Side-chain replacements in a minibinder against a Nocardioides CHRD domain-containing protein

The target is a CHRD domain-containing protein from Nocardioides: MTTKSLTTPSVAVAFTTALLLAGSGAAVTSSAADPAPARLVTVKTLQAQLGPGGDPDGSGEAHFRLIMSTSRVCANVEWSNIGTPDAAHIHKVKDGSIVVDLTGSVTGGKHCAHASKALITRLLDHPRRYYFNVHNATYPAGAIQGPLHH

The starting minibinder is: SEFDKFLEEVAELFKKELEKLIGKVKKAQIFYDDPNPEGLRPVEIFFEVDYKGKIIQVYAETDVPKDASKEEALKILEKAYELAAKEMIKRIKQ

A model of the two together, with the target as the first chain:
Amino acid sequence: MTTKSLTTPSVAVAFTTALLLAGSGAAVTSSAADPAPARLVTVKTLQAQLGPGGDPDGSGEAHFRLIMSTSRVCANVEWSNIGTPDAAHIHKVKDGSIVVDLTGSVTGGKHCAHASKALITRLLDHPRRYYFNVHNATYPAGAIQGPLHH
Amino acid sequence: SEFDKFLEEVAELFKKELEKLIGKVKKAQIFYDDPNPEGLRPVEIFFEVDYKGKIIQVYAETDVPKDASKEEALKILEKAYELAAKEMIKRIKQ
């Protein structure tokens, strides 16, 4: 069964008539919570170049989306030569404490974590006070890492 | 994954649709995450346009139920596209 209606360009027009899908009948209805309506959001970005921490030949790059309105920090991470990651965090440089757990971004789980609006402000205002690292079984203290920056 | 490929196809579709309205679109991406405990997957649509040297970026967010069919997901994403496209057009006129 090949659906071709998914490729129609008709929805580009601001006055596009909604596609009528009424009459599907006995479809299994999703009874989960109703999805929020679409909305515009403001997103700020940071990045980190990841070099050797414990792993002398490891490298990577992380790109962060910081979303004040929903108190989220999201990461998309690329890495090389560190095998299979098992954790990833943003830490304060000063004392090494974890401020954001982004483990899902390197394990195939959630790419976003909660971050207070105050933390997001600090990350944006003083990104070099923080670093991002990626851990694996061989280097549980961190295989690769780098400071955050604009 | 199958959902990654679907969203890549949708992003390309939306990019071409927006280009019919405003010309070259520099970036079109759809970001998503795992469903929340309520079964809703957050999805963000992003467009970037260089209009006469001015870089304009628009993000729109919505939720897609984890068990939505491709048809149901597309309907939801089309509403987010329409909002983002309308905002992009508005900013180009300013």

All structures and outcomes here come from computational predictions of the interface, not from measurements.

The first candidate combines F31Y, Y32H and E61A. Binder F31 rests against target R65, Y32 has no stable contact, and E61 touches target V41, pairs backbones with R39 and forms salt bridges with R39 and R72. Our model suggests that these replacements hinder recognition of the target. A61 keeps the backbone bond but loses both salt bridges, a likely cost, though the three changes are not separated here.

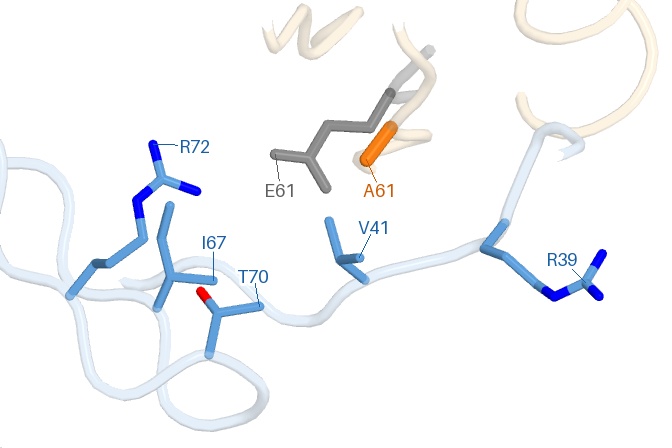
E61A near target R39, V41 and R72, with the old side chain gray, the new one orange and target residues blue. These views use one predicted model apiece and draw its polar contacts as dashes; only those that persist from model to model count as bonds in the text.

Next come L40I and Y59M. Binder L40 lies against target A33 and P35, while Y59 touches target V41 and V43. Upon these replacements, the complex is predicted to form less readily. M59 keeps the tyrosine's contacts and adds target I67, but I40 loses P35, and in the shifted pose binder D33 loses its hydrogen bonds to the target backbone. Either replacement could be responsible.

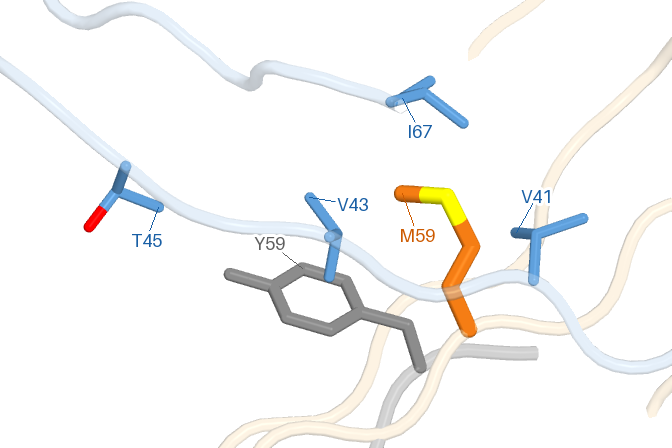
Y59M beside target V41, V43, T45 and I67.

L40Y alone changes the binder's second-strand leucine that meets target A33 and P35. Scoring it suggests better predicted binding, and it becomes the current lead. Y40 keeps P35 but not A33, and binder D63 now nestles against target A36. Aromatic rings often sit well against proline, which may explain the gain.

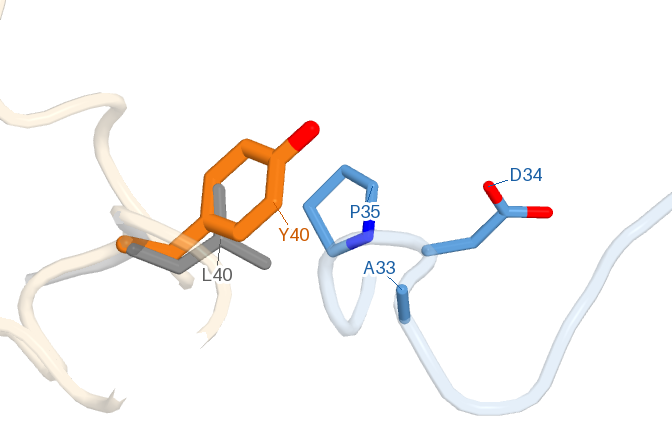
L40Y with target A33, D34 and P35, the old binder overlaid on the new pose.

F31Y and E61A are then paired, altering the ring on target R65 and the glutamate bridging target R39 and R72. Engineered into the current lead, they are predicted to loosen binding greatly. Y31 still meets R65, whereas A61 has no charge to offer the arginines, making the lost salt bridges the likelier cause.

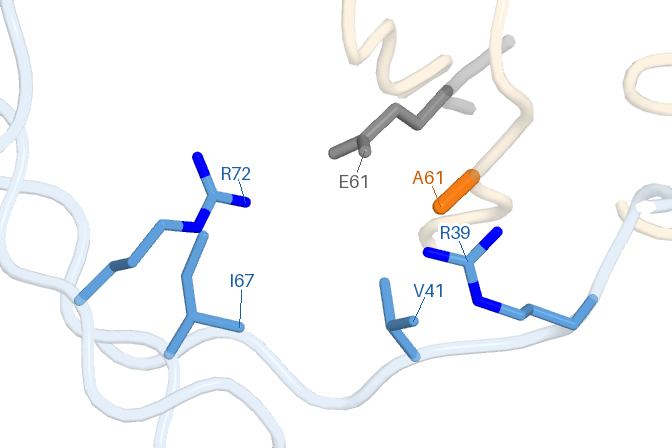
E61A among target R39, V41, I67 and R72.

Another candidate carries F31I, L74M and E78Y. Binder F31 touches target R65; on the second helix, E78 touches target F15 and L74 has no regular partner. Edited this way, the binder is expected to bind much less strongly. None of the new side chains holds a contact, and binder D33 slips from target K110 and H111. Lost packing at positions 31 and 78 may both contribute.

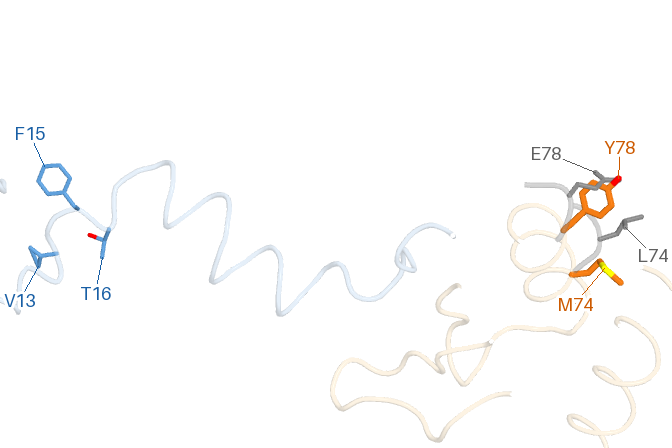
E78Y and L74M with target V13, F15 and T16.

D33Y, V58N and A80G come together. Binder D33, in a loop, touches target K110 and H111 and hydrogen-bonds to the backbone of H111 and C112. Binder V58 and A80 only graze target L40 and A38, respectively. Carrying these replacements, the binder is predicted to attach far less firmly. No reliable pose emerges, so the new contacts are unknown. Tyrosine may not reproduce the aspartate's bonds, and the other changes could weaken the fold.

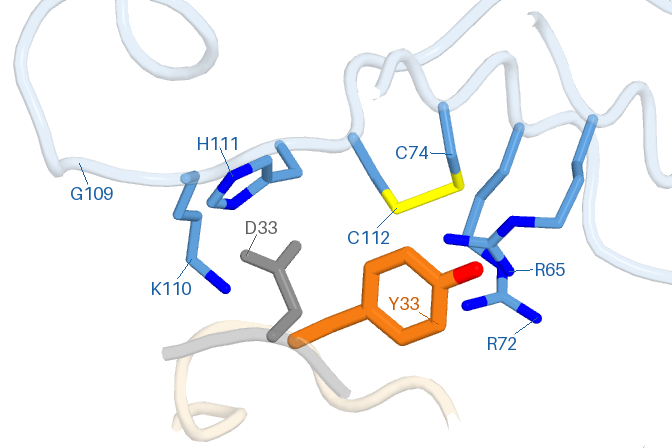
D33Y overlaid on the earlier pose, near target R72, K110, H111 and C112.

L13W and F14Y, in the first helix, accompany Y40I. Binder L13 has no lasting contact, F14 brushes target F15, and Y40 leans on target P35. Our model suggests that this set hinders recognition. All three new residues lack stable target contacts. Isoleucine at 40 again misses P35, a plausible cause, though the helix changes may also matter.

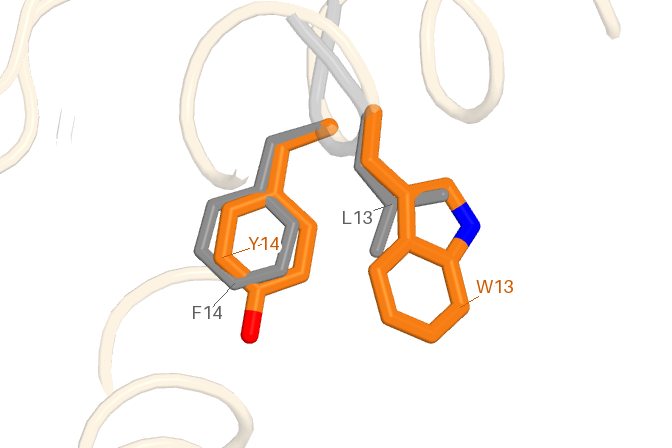
L13W and F14Y, the old binder overlaid on the new pose, with no target residue near enough to draw.

L83Q replaces a second-helix leucine that sits against target A38 and R39. Upon this replacement, the modelled complex forms much less readily. Q83 retains only A38, the pose moves, and binder D33 loses its bond to target C112. A polar amide probably suits this patch less well than a hydrophobic side chain.

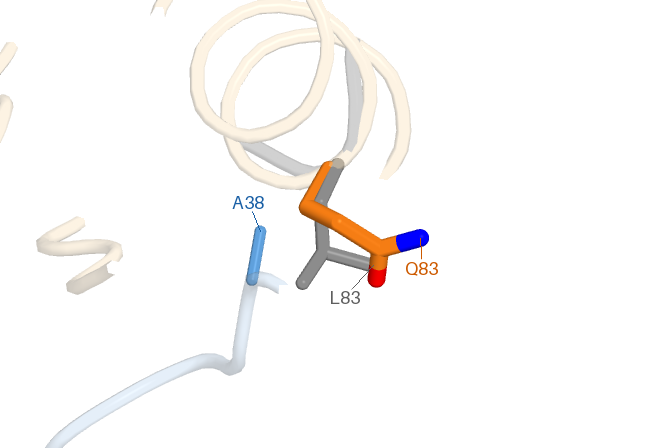
L83Q beside target A38, the old binder overlaid on the new pose.

E61A now appears alone, at the third-strand glutamate that pairs with target R39 and R72. Scoring it suggests much poorer predicted binding. The backbone bond to R39 and the contact with target V41 survive, but both salt bridges vanish. Binder D33 picks up target R72 while leaving K110 and H111. Backbone pairing is apparently not enough without the acidic side chain.

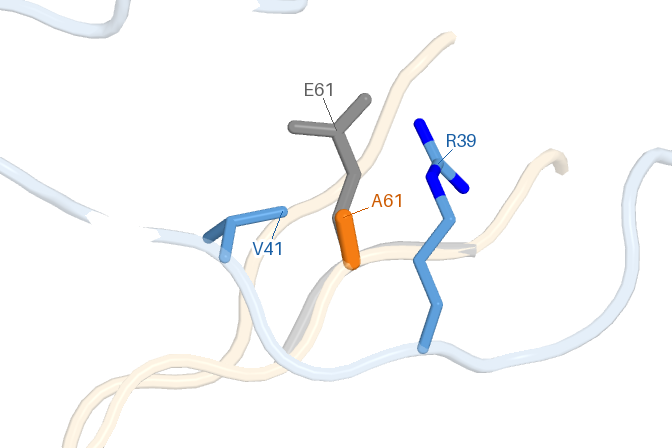
E61A with target R39 and V41, the old binder overlaid on the new pose.

Q29E and Y32H change two first-strand residues with no consistent target contact. Built into the current lead, they are predicted to loosen binding sharply. Neither new residue gains a partner, though the pose moves and binder D33 loses its bond to target C112. The contacts do not explain so large a drop.

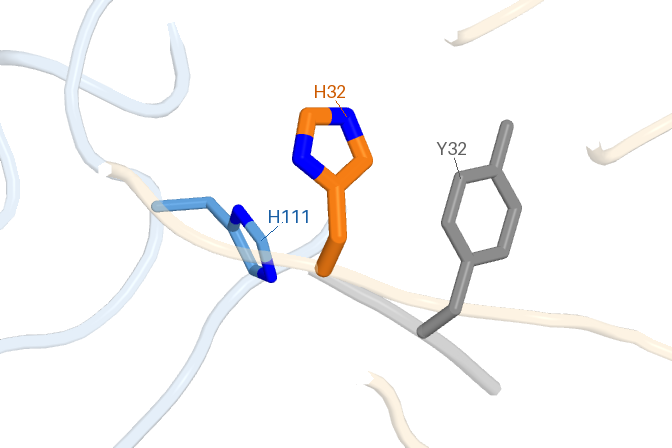
Y32H near target H111.

D33L and V58F replace the aspartate bonded to target H111 and C112 and the valine that skims target L40. With these replacements, the binder is expected to bind far less strongly. The model cannot place it with confidence. Leucine's side chain cannot make the aspartate's hydrogen bonds, but position 58 again changes alongside it, so the cause remains open.

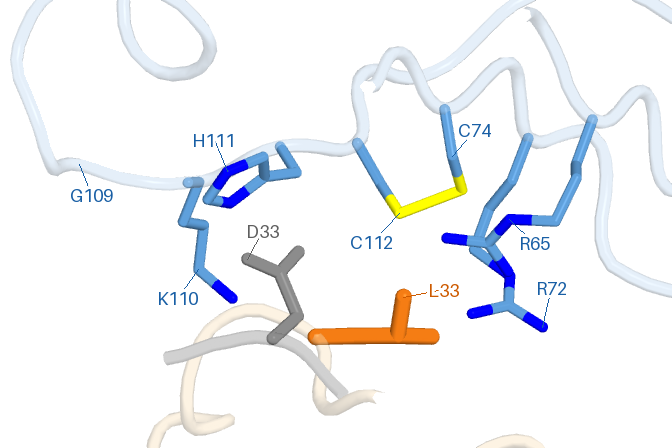
D33L overlaid on the earlier pose, near target K110, H111 and C112.

Y40L with E82K exchanges the tyrosine on target P35 and a glutamate that just reaches target V13. Carrying both, the binder is predicted to attach less firmly. Binder L40 touches target A33 and P35, K82 has no stable partner, and binder D63 loses its packing against target A36. Undoing L40Y is probably sufficient explanation.

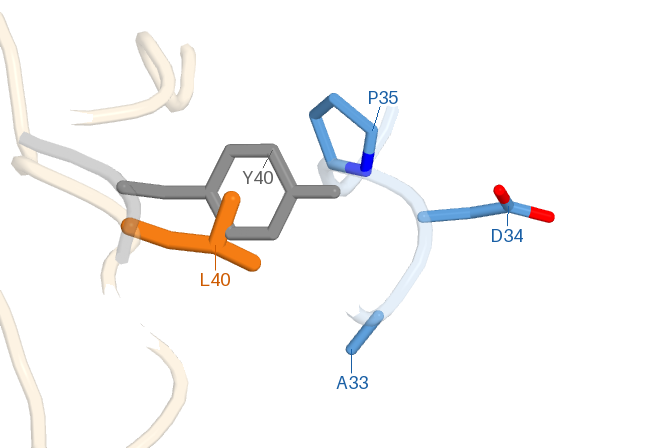
Y40L beside target A33, D34 and P35.

T62W replaces a third-strand threonine that rests against target A38. Our model suggests that it severely hinders recognition of the target. No dependable pose is found, leaving the tryptophan's contacts unknown. Its bulky ring may not fit so close to where the binder and target backbones pair.

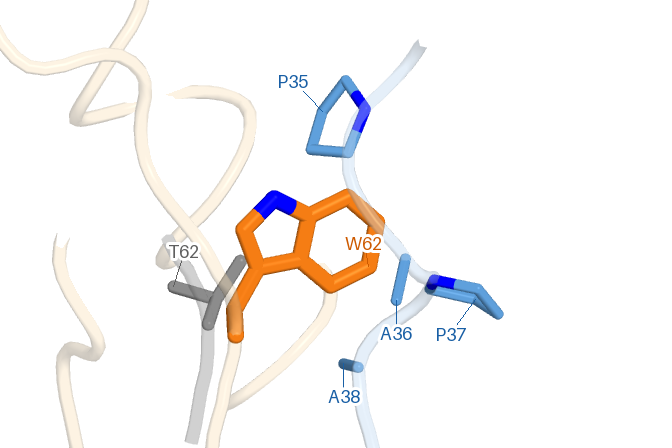
T62W beside target P35, A36, P37 and A38.

Y40L is next combined with R41Y, also on the second strand, and I55E, on the third. Of the three old residues, only Y40 holds a target contact, with P35. Upon these replacements, the complex is expected to form less readily. Binder L40 still meets P35 and the other two remain unengaged, but binder D63 again loses its packing on target A36, consistent with a preference for tyrosine at 40.

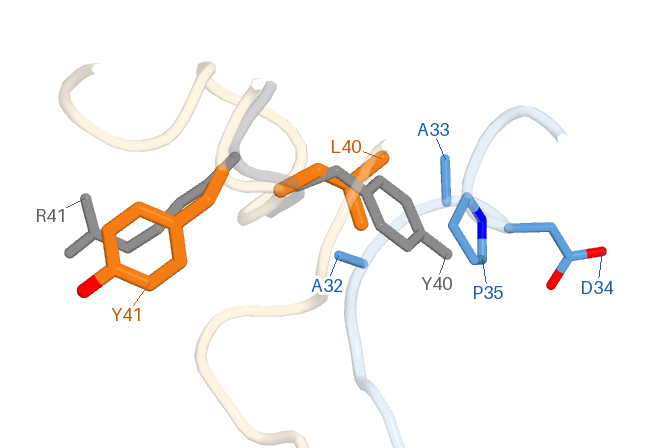
Y40L and R41Y with target A33, D34 and P35, the old binder overlaid on the new pose.

D34G alters a loop, while K75R and E78D alter the second helix. Binder D34 makes a backbone hydrogen bond to target K110, K75 has no regular partner, and E78 lies against target F15. Scoring this candidate suggests better predicted binding, and it becomes the current lead. G34 only grazes K110, R75 stays unengaged and D78 just reaches target S10, while in the shifted pose binder D33 gains packing against target C112. Glycine's flexibility may help the loop settle, but the contacts explain little and no single replacement can be credited.

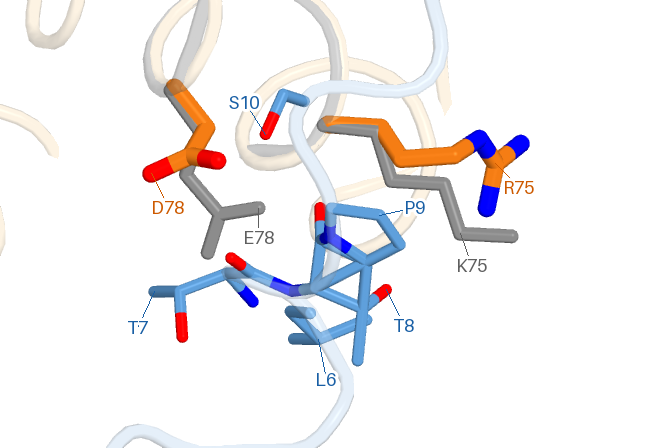
E78D and K75R with target L6 through S10, the old binder overlaid on the new pose.

Y32F is paired with E44L. Binder Y32 brushes target H111, and E44, on the second strand, forms salt bridges with target R65 and R72. Engineered into the current lead, the pair is predicted to tighten binding, and both replacements are carried forward. In the shifted pose, F32 lies against target G109, K110 and H111 and pairs backbones with H111 and C112, taking over from binder D33. L44 meets target I67, and binder S1 bonds to target G108. The added backbone pairing and hydrophobic packing seem to outweigh the lost salt bridges, though each replacement's share is unknown.

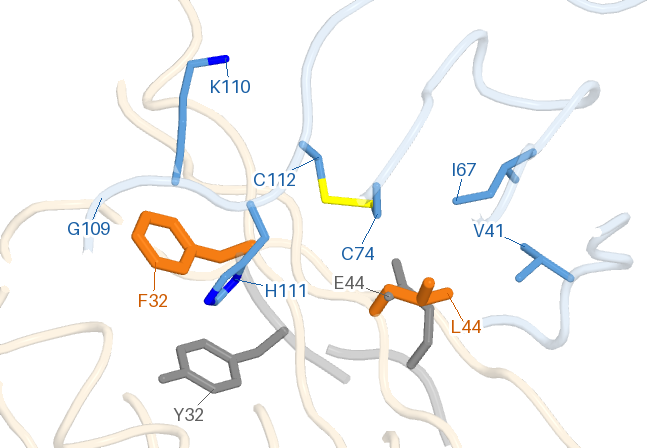
Y32F and E44L with target I67, G109, K110, H111 and C112.

F32I and K93I replace the ring lying along target G109 to H111 and a second-helix lysine that skims target T3. Edited this way, the binder is expected to bind less strongly. Neither isoleucine holds a target contact, so the backbone pairing at 32 disappears, as do the bonds from binder S1 to target G108. The branched side chain probably fits this stretch less well than a flat phenyl ring, though K93I may contribute.

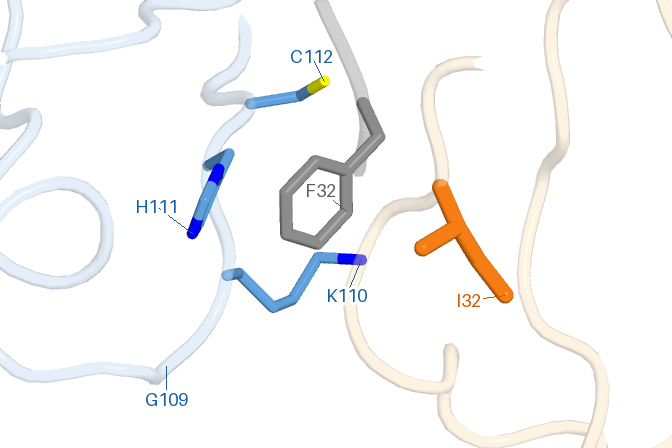
F32I beside target G109, K110, H111 and C112.

The best design carries Y32F, D34G, L40Y, E44L, K75R and E78D, and is predicted to bind far better than the starting minibinder. Its sequence is: SEFDKFLEEVAELFKKELEKLIGKVKKAQIFFDGPNPEGYRPVLIFFEVDYKGKIIQVYAETDVPKDASKEEALRILDKAYELAAKEMIKRIKQ

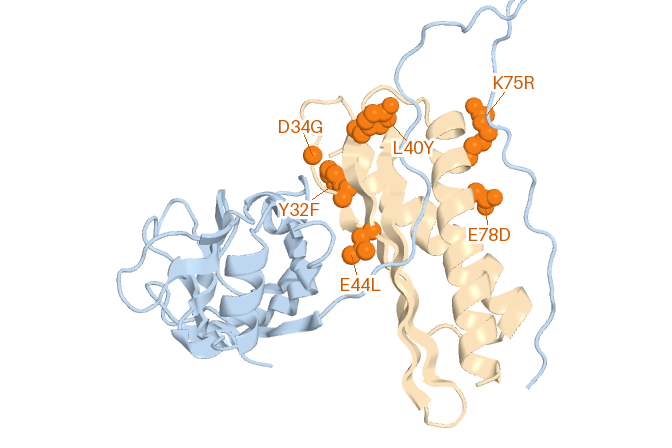
The whole final complex, with the target pale blue, the binder pale orange and side chains that differ from the start as orange spheres.

The predictions favor a binder that pairs backbones with two stretches of this target: binder Y59 and E61 with target V41 and R39, and binder F32 with target H111 and C112. Single replacements support an acidic side chain at binder position 61 near target R72, a hydrophobic leucine at 83 against target A38 and R39, tyrosine at 40 against target P35, and a compact residue at 62. Combined replacements point, less certainly, to phenylalanines at 31 and 32, aspartate at 33, glycine at 34 and leucine at 44. The predictions disfavor alanine at 61, glutamine at 83, tryptophan at 62 and, on evidence from combinations, isoleucine in place of the rings at 31, 32 and 40 or bulky uncharged residues at 33.